Designing a minibinder against a DUF6876 protein

The target is a DUF6876 domain-containing protein from Crenothrix polyspora.

Target sequence: MTTELTTAILSTPQGAGSNPALDDDEKQPRRLTSEQLTHELRQYTGSENWYRHGLNRKMHYTDGIKFFAENGGEQGAYWLLDLIATDTWQLLKKEAFLMVSITVKDNKADCVVDDGNGRVIKTSHITYTDLQAGIWKFYLTGDILLLPGEY

Starting binder sequence: SERRRRVEEEAERLGMMIIGRYIRYLEASAPEHYESYAEQLEERIRPFVRFVADEYGFEGFSFELEYEAREEDGKPRWKIELKVTLTEPQ

This is the structural model for those sequences.
């Protein structure tokens, strides 16, 4: 048990996608506008694949989340997946379903996590992000991070 | 203990990978005064160190970002190092 947990964490980082710093945007950055990103995310109504998070191997994410991570900001938004996988994840100890709402304005963001029914569980502030302005929402439940349209 | 130190060292190694990637992100996206980088790095590192402490059953954690000033070609350079401390259960 302990050895397996140690191995899972220790074996994650070098190429297993703990943070794919070499995502597609790194070679030839392309930035969708807020409107374009919103439009593309709405096309995800289910998922064919489930990807394992590199730092938290218990968390998986969908095709739609992968698209968001690859296209959020100039350098991608995998940092936000990392934050969800390590910080928001802890709230699942007491909650069956979490909705994460990231409100981005003026290169700053506020994160609100609620239970999906309007009960706020945690708020936090993100000092800097180049994520597109707007409100971005995600569900975290059943060890899966997904877009609302993929639920 | 030997297990605690080993986990601390791996957390430091993994944390430095996060720091390295995020520094490149900040330099590309917000090339203003790098003094703000410490606060932003702490925002990114704290959840990770907490996650490690929880997964390995440690009672608490702390971390420290150490900035070491260097000079290269008459220009100030900064080297960032991560130190992780995990607290054994009582």

Every structure and binding outcome described here is a computed prediction, not a measurement.

We begin with Y25P. The binder's Tyr25, in its first helix, rests against the target's Gln75, Tyr128 and Asp130 and hydrogen-bonds to Asp130. The variant's predicted binding is far weaker than that of the starting design, which remains the current lead. No reliable pose emerges, so we cannot say what Pro25 touches. Proline lacks a backbone NH and tends to disrupt helices, so the damage probably goes beyond the missing tyrosine.

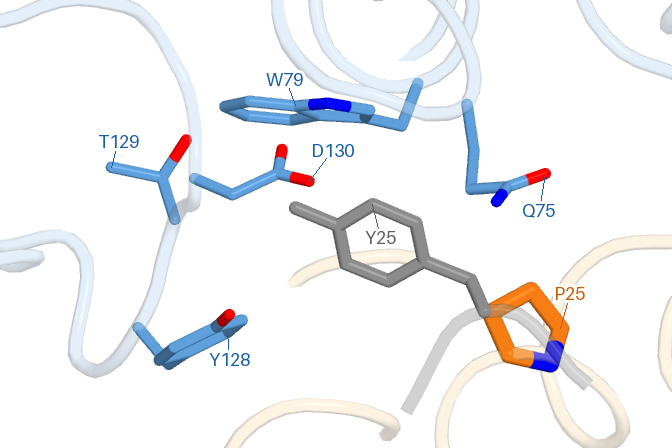
Y25P beside the target's Gln75, Trp79, Tyr128 and Asp130, with the old side chain in gray, the new one in orange and target residues in blue. Throughout, dashed lines are the polar contacts of just the one model drawn; the text follows the consensus of the predictions, so the two can differ.

The next step is P47Y, in the second helix, where Pro47 lies against the target's Leu83 and Asp87. With tyrosine in place, modelled binding is far stronger, and this variant becomes the current lead. Tyr47 keeps those neighbors and also reaches Thr86. The binder shifts: its Arg21 and His33 meet the target's Tyr78 and Tyr128, respectively, and its Ser36 hydrogen-bonds to Thr127. Meanwhile, binder Tyr25 and Ser29 leave Tyr128, and Asp54 loses its salt bridge to the target's Lys93. A ring may cover this part of the target helix better, and removing proline may also relieve the binder's own helix.

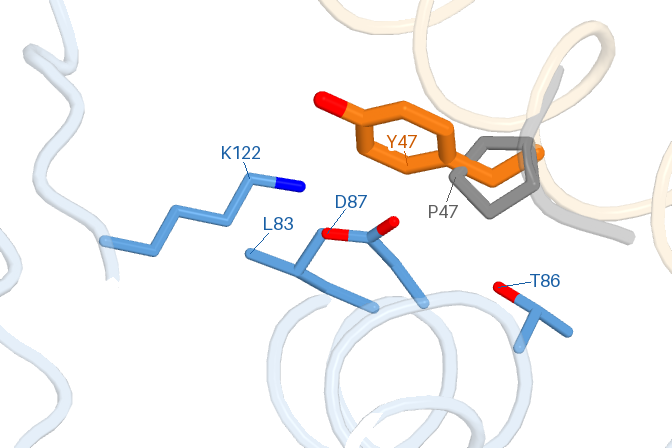
P47Y with the target's Leu83, Thr86, Asp87 and Lys122.

Y56L changes a second-helix tyrosine that has no consistent contact with the target. As I read the prediction, it makes little difference to binding, and the current lead stays. The pose adjusts and Leu56 settles against the target's Leu5. Two leucines are a natural hydrophobic pairing, but a new contact need not bring a net gain.

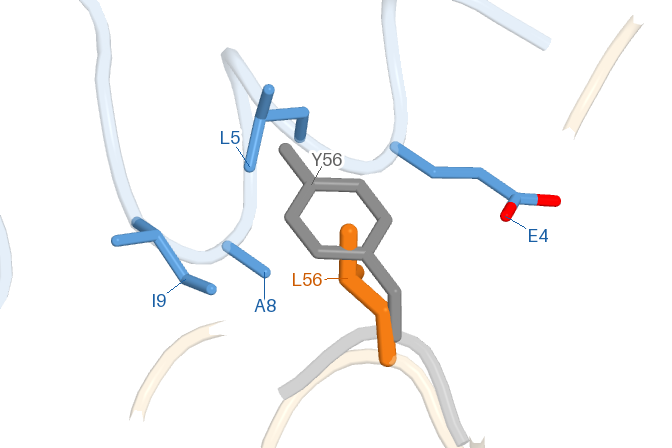
Y56L with the target's Glu4, Leu5, Ala8 and Ile9.

Now consider E64Y/L65T/G74M. Glu64 and Leu65, in the binder's first strand, only graze the target's Thr3 and Glu4, and Gly74 sits in a loop with no stable contact. The combination is expected to lower affinity sharply and is set aside. None of the new residues holds on to the target. In the shifted pose, binder Tyr25 trades the target's Trp79 for Asp130, and binder Leu14 meets Leu55. These contacts do not explain so large a loss, and we cannot assign it to any one change.

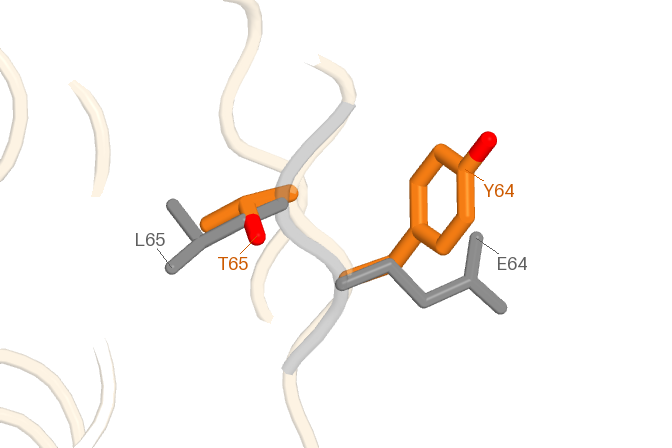
The E64Y and L65T changes, with no target residue near enough to be drawn.

E42R reverses the charge of Glu42, a second-helix residue with no lasting target contact at this stage. The variant's computed binding is on par with that of the current lead, which we keep. The pose moves, but Arg42 finds no steady partner either, which probably explains why the charge matters so little here.

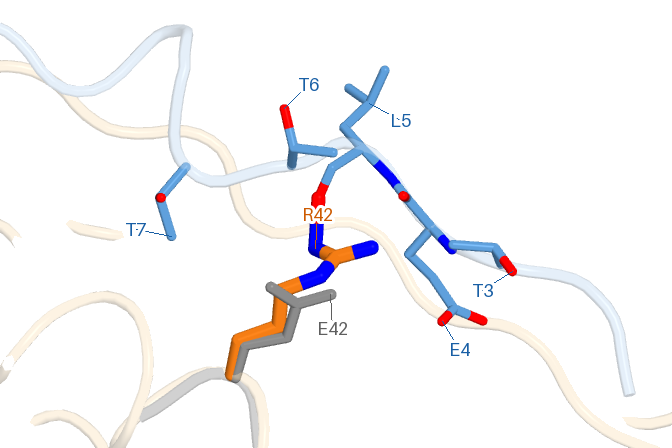
E42R with the target's stretch from Thr3 to Thr7.

Farther along that helix, F51H replaces a phenylalanine that sits against the target's Asn56 and Thr86. With histidine there, predicted binding is weaker than for the current lead, and Phe51 stays. His51 hydrogen-bonds to the target's Gln90 but gives up the earlier packing. The likely lesson is that an exposed hydrogen bond, which must compete with water, does not repay the loss of a well-placed nonpolar ring.

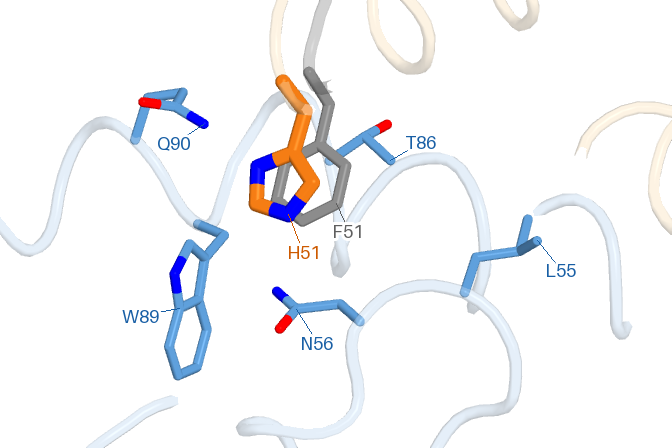
F51H with the target's Leu55, Asn56, Thr86, Trp89 and Gln90.

The following step is S36R/F63M/R77S. Ser36, early in the second helix, hydrogen-bonds to the target's Thr127 and to the backbone of Tyr128, while Phe63 and Arg77, in the strands, have no regular contacts. I read this set as a large predicted loss, so it is not carried forward. Arg36 leans on Thr127 without the hydrogen bonds, Met63 stays unengaged, and Ser77 skims the target's Ile9, Leu10 and Ser11. The binder shifts toward new contacts with the target's Thr6, Leu10 and Leu55, but its Arg21 leaves Tyr78, Tyr25 leaves Gln75, and Gln40 loses its bond to the Tyr128 backbone. Disrupted hydrogen bonding is a plausible cause, though S36R is not tested alone.

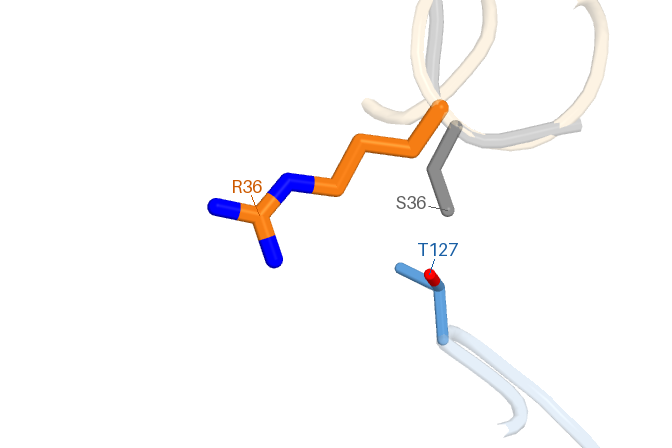
S36R with the target's Thr127.

H33F changes the second-helix histidine that lies against the target's Tyr128. It is expected to reduce affinity greatly, and the current lead stands. Phe33 still touches Tyr128, but the pose shifts, parting binder Tyr22 from the target's Trp79 and breaking the bond from binder Ser36 to Thr127. Keeping the local contact is apparently not enough when others suffer.

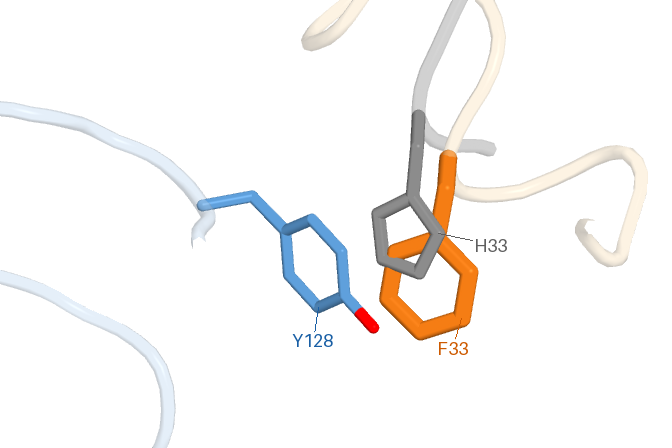
H33F with the target's Tyr128.

H33W puts a different ring in place of the same histidine beside the target's Tyr128. This variant's modelled binding is far weaker than that of the current lead, so His33 is retained. Trp33 also meets Tyr128, and the same Tyr22 and Ser36 contacts disappear, although binder Arg44 gains the target's Trp79. Both replacements are larger and more hydrophobic than histidine, which suggests that its compact, polar ring helps seat the binder.

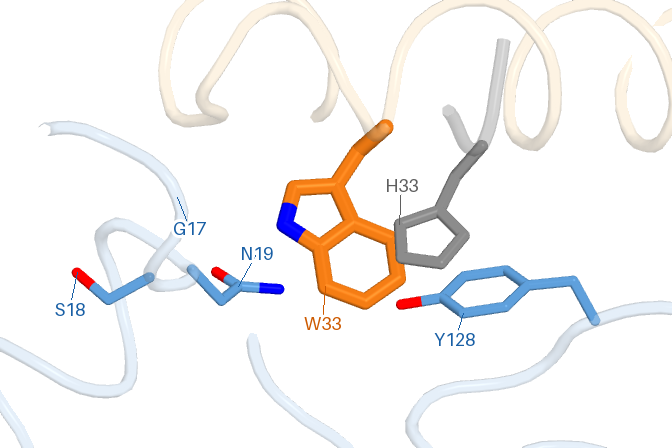
H33W with the target's Gly17, Ser18, Asn19 and Tyr128.

Next comes Y37F/R50Q/Y67L. In the second helix, Tyr37 rests on the target's Tyr128 and Arg50 brushes Asp87; in the first strand, Tyr67 lightly touches Thr6. With these changes in place, computed binding is far weaker, and we keep the current lead. Phe37 stays on Tyr128, Gln50 has no steady contact, and Leu67 forms a backbone-to-backbone hydrogen bond with the target's Ala8. In the shifted pose, binder Leu14 reaches Leu55 and Gln40 bonds to Thr127. The contacts offer no clear reason for the loss, nor a single culprit.

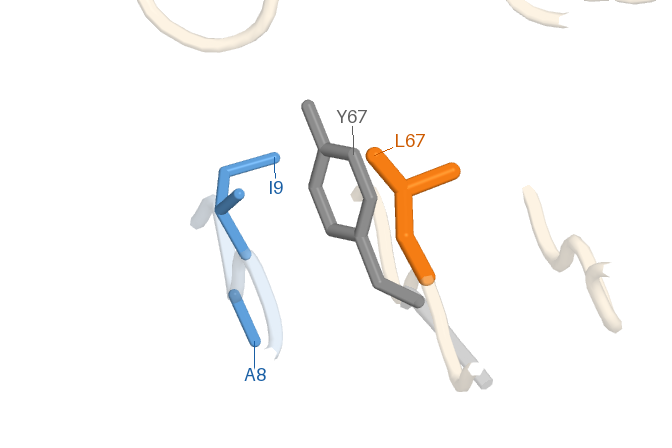
Y67L with the target's Ala8 and Ile9.

Y25M returns to the first helix, where Tyr25 now lies against the target's Gln75 and Trp79. To my eye, the prediction shows a large gain for binding, and the variant becomes the current lead. Met25 keeps both partners, and the binder shifts so that its Arg21 also packs against the target's Asp82. Methionine is flexible and, unlike proline, comfortable in a helix. It may mold to the tryptophan better than a rigid tyrosine does, letting the helix settle.

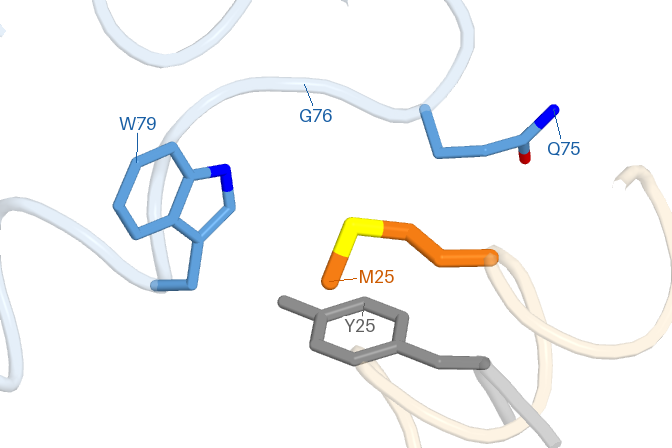
Y25M with the target's Gln75, Gly76 and Trp79.

One turn away, R21N replaces an arginine that lies along the target's Tyr78 and Trp79 and forms a salt bridge with Asp82. The change is expected to lower affinity and is not kept. The pose shifts, and Asn21 is left with a hydrogen bond to Asp82. Arginine probably does two jobs here, covering aromatic surface and pairing with a negative charge, and the short, neutral asparagine replaces neither well.

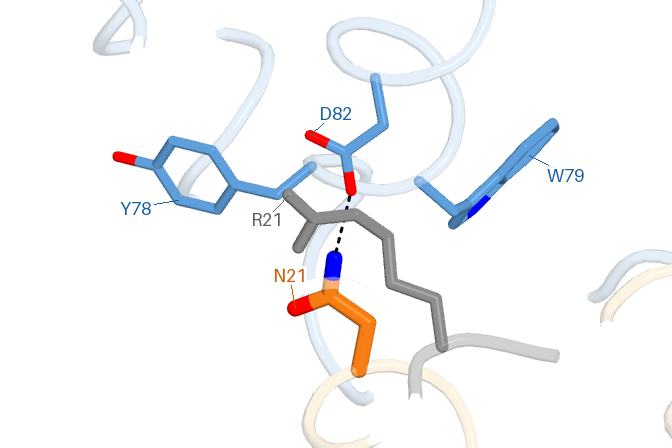
R21N with the target's Tyr78, Trp79 and Asp82.

In R6L/R44A/Y67A, only Arg44, in the second helix, has an established contact, with the target's Leu83. Arg6 in the first helix and Tyr67 in the first strand have none at this point. The variant's predicted binding is stronger than that of the current lead, which it replaces. Leu6 remains unengaged, Ala44 just reaches Leu83, and Ala67 grazes the target's Leu5, Ala8 and Ile9. As the pose shifts, binder Leu26 and Tyr34 close on Ile9, and Glu35 on Leu10. Trimming bulky side chains may make room for the target's N-terminal helix, but the credit belongs to the set.

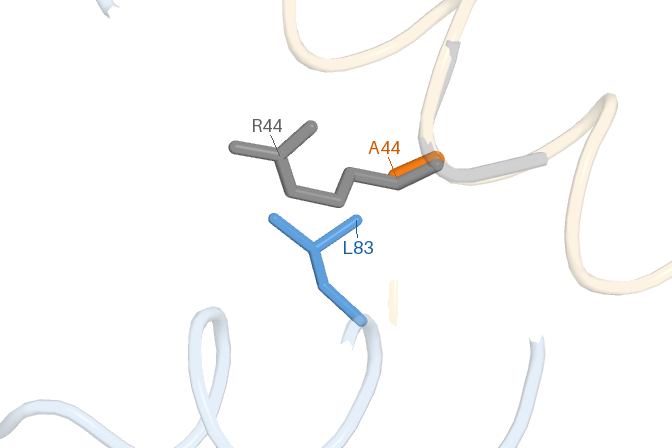
R44A with the target's Leu83.

Y47H revisits the binder tyrosine that rests on the target's Leu83 and Asp87. With histidine in place, modelled binding is about the same, and the current lead keeps Tyr47. His47 holds the Asp87 contact and lets go of Leu83. This suggests that the earlier gain owed more to having a ring, or to losing proline, than to tyrosine in particular.

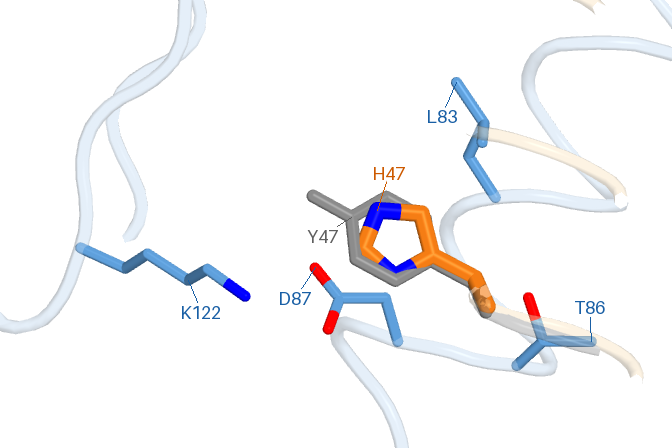
Y47H with the target's Leu83, Thr86, Asp87 and Lys122.

A38T/Q40E/L41Y alters a short stretch of the second helix. Ala38 nestles against the target's Thr6 and Ile9, Gln40 hydrogen-bonds to the Tyr128 backbone, and Leu41 meets Leu5. I take the prediction as a large loss for binding, and the current lead is unchanged. The binder adopts a different pose: Thr38 has no stable contact, Glu40 bonds to the target's Thr127, and Tyr41 only skims Trp79 and Leu83. Larger side chains at 38 and 41 may crowd the target's N-terminal helix, although their effects cannot be separated from that of the new charge.

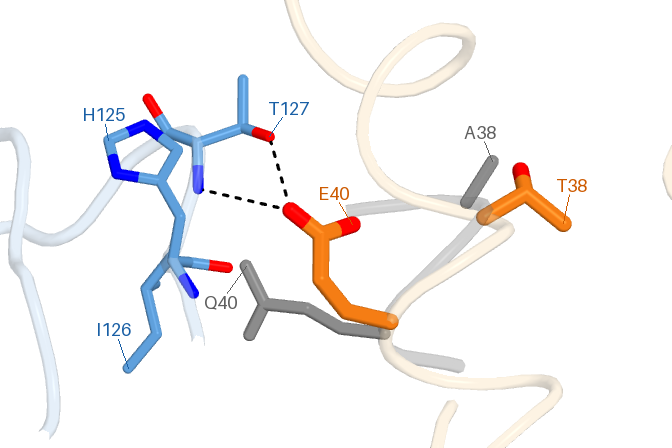
Q40E and A38T with the target's His125, Ile126 and Thr127.

The best design overall carries R6L/Y25M/R44A/P47Y/Y67A. It is predicted to bind far more strongly than the starting design, and its interface is modelled with confidence.

Final binder sequence: SERRRLVEEEAERLGMMIIGRYIRMLEASAPEHYESYAEQLEEAIRYFVRFVADEYGFEGFSFELEAEAREEDGKPRWKIELKVTLTEPQ

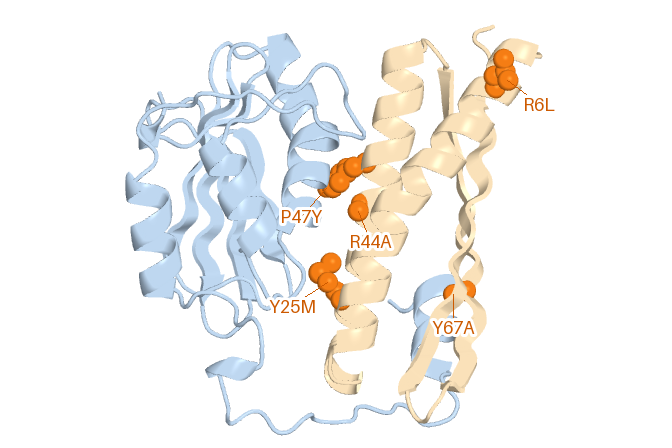
The final complex, with the target in pale blue, the binder in pale orange and the side chains that differ from the start as orange spheres.

What, then, does this target want? Around its Gln75, Tyr78, Trp79 and Asp82, the predictions favor a long, positive side chain at binder position 21 and a flexible hydrophobic one at 25, with Tyr22 alongside. Near its Leu83, Thr86, Asp87 and Trp89, they favor tyrosine or histidine at binder position 47 and a nonpolar ring at 51. At its Thr127 and Tyr128, they favor keeping the binder's His33 and, less certainly, the hydrogen bonds of Ser36 and Gln40.

The target's Leu5, Thr6 and Ile9 offer a largely hydrophobic surface, covered in the final model by binder residues including Leu26, Tyr34, Ala38 and Leu41. Small residues at binder positions 44 and 67 appear compatible with this fit, though they are tested only within a set. The binder's Met17, Ile18 and Phe48 surround the target's Leu55, and its Asp54 and Glu55 pair with Lys93 and Lys58, but none of these positions is varied. The predictions argue against proline at binder positions 25 and 47, larger hydrophobic rings at 33, and trading the packing at 21 or 51 for a hydrogen bond.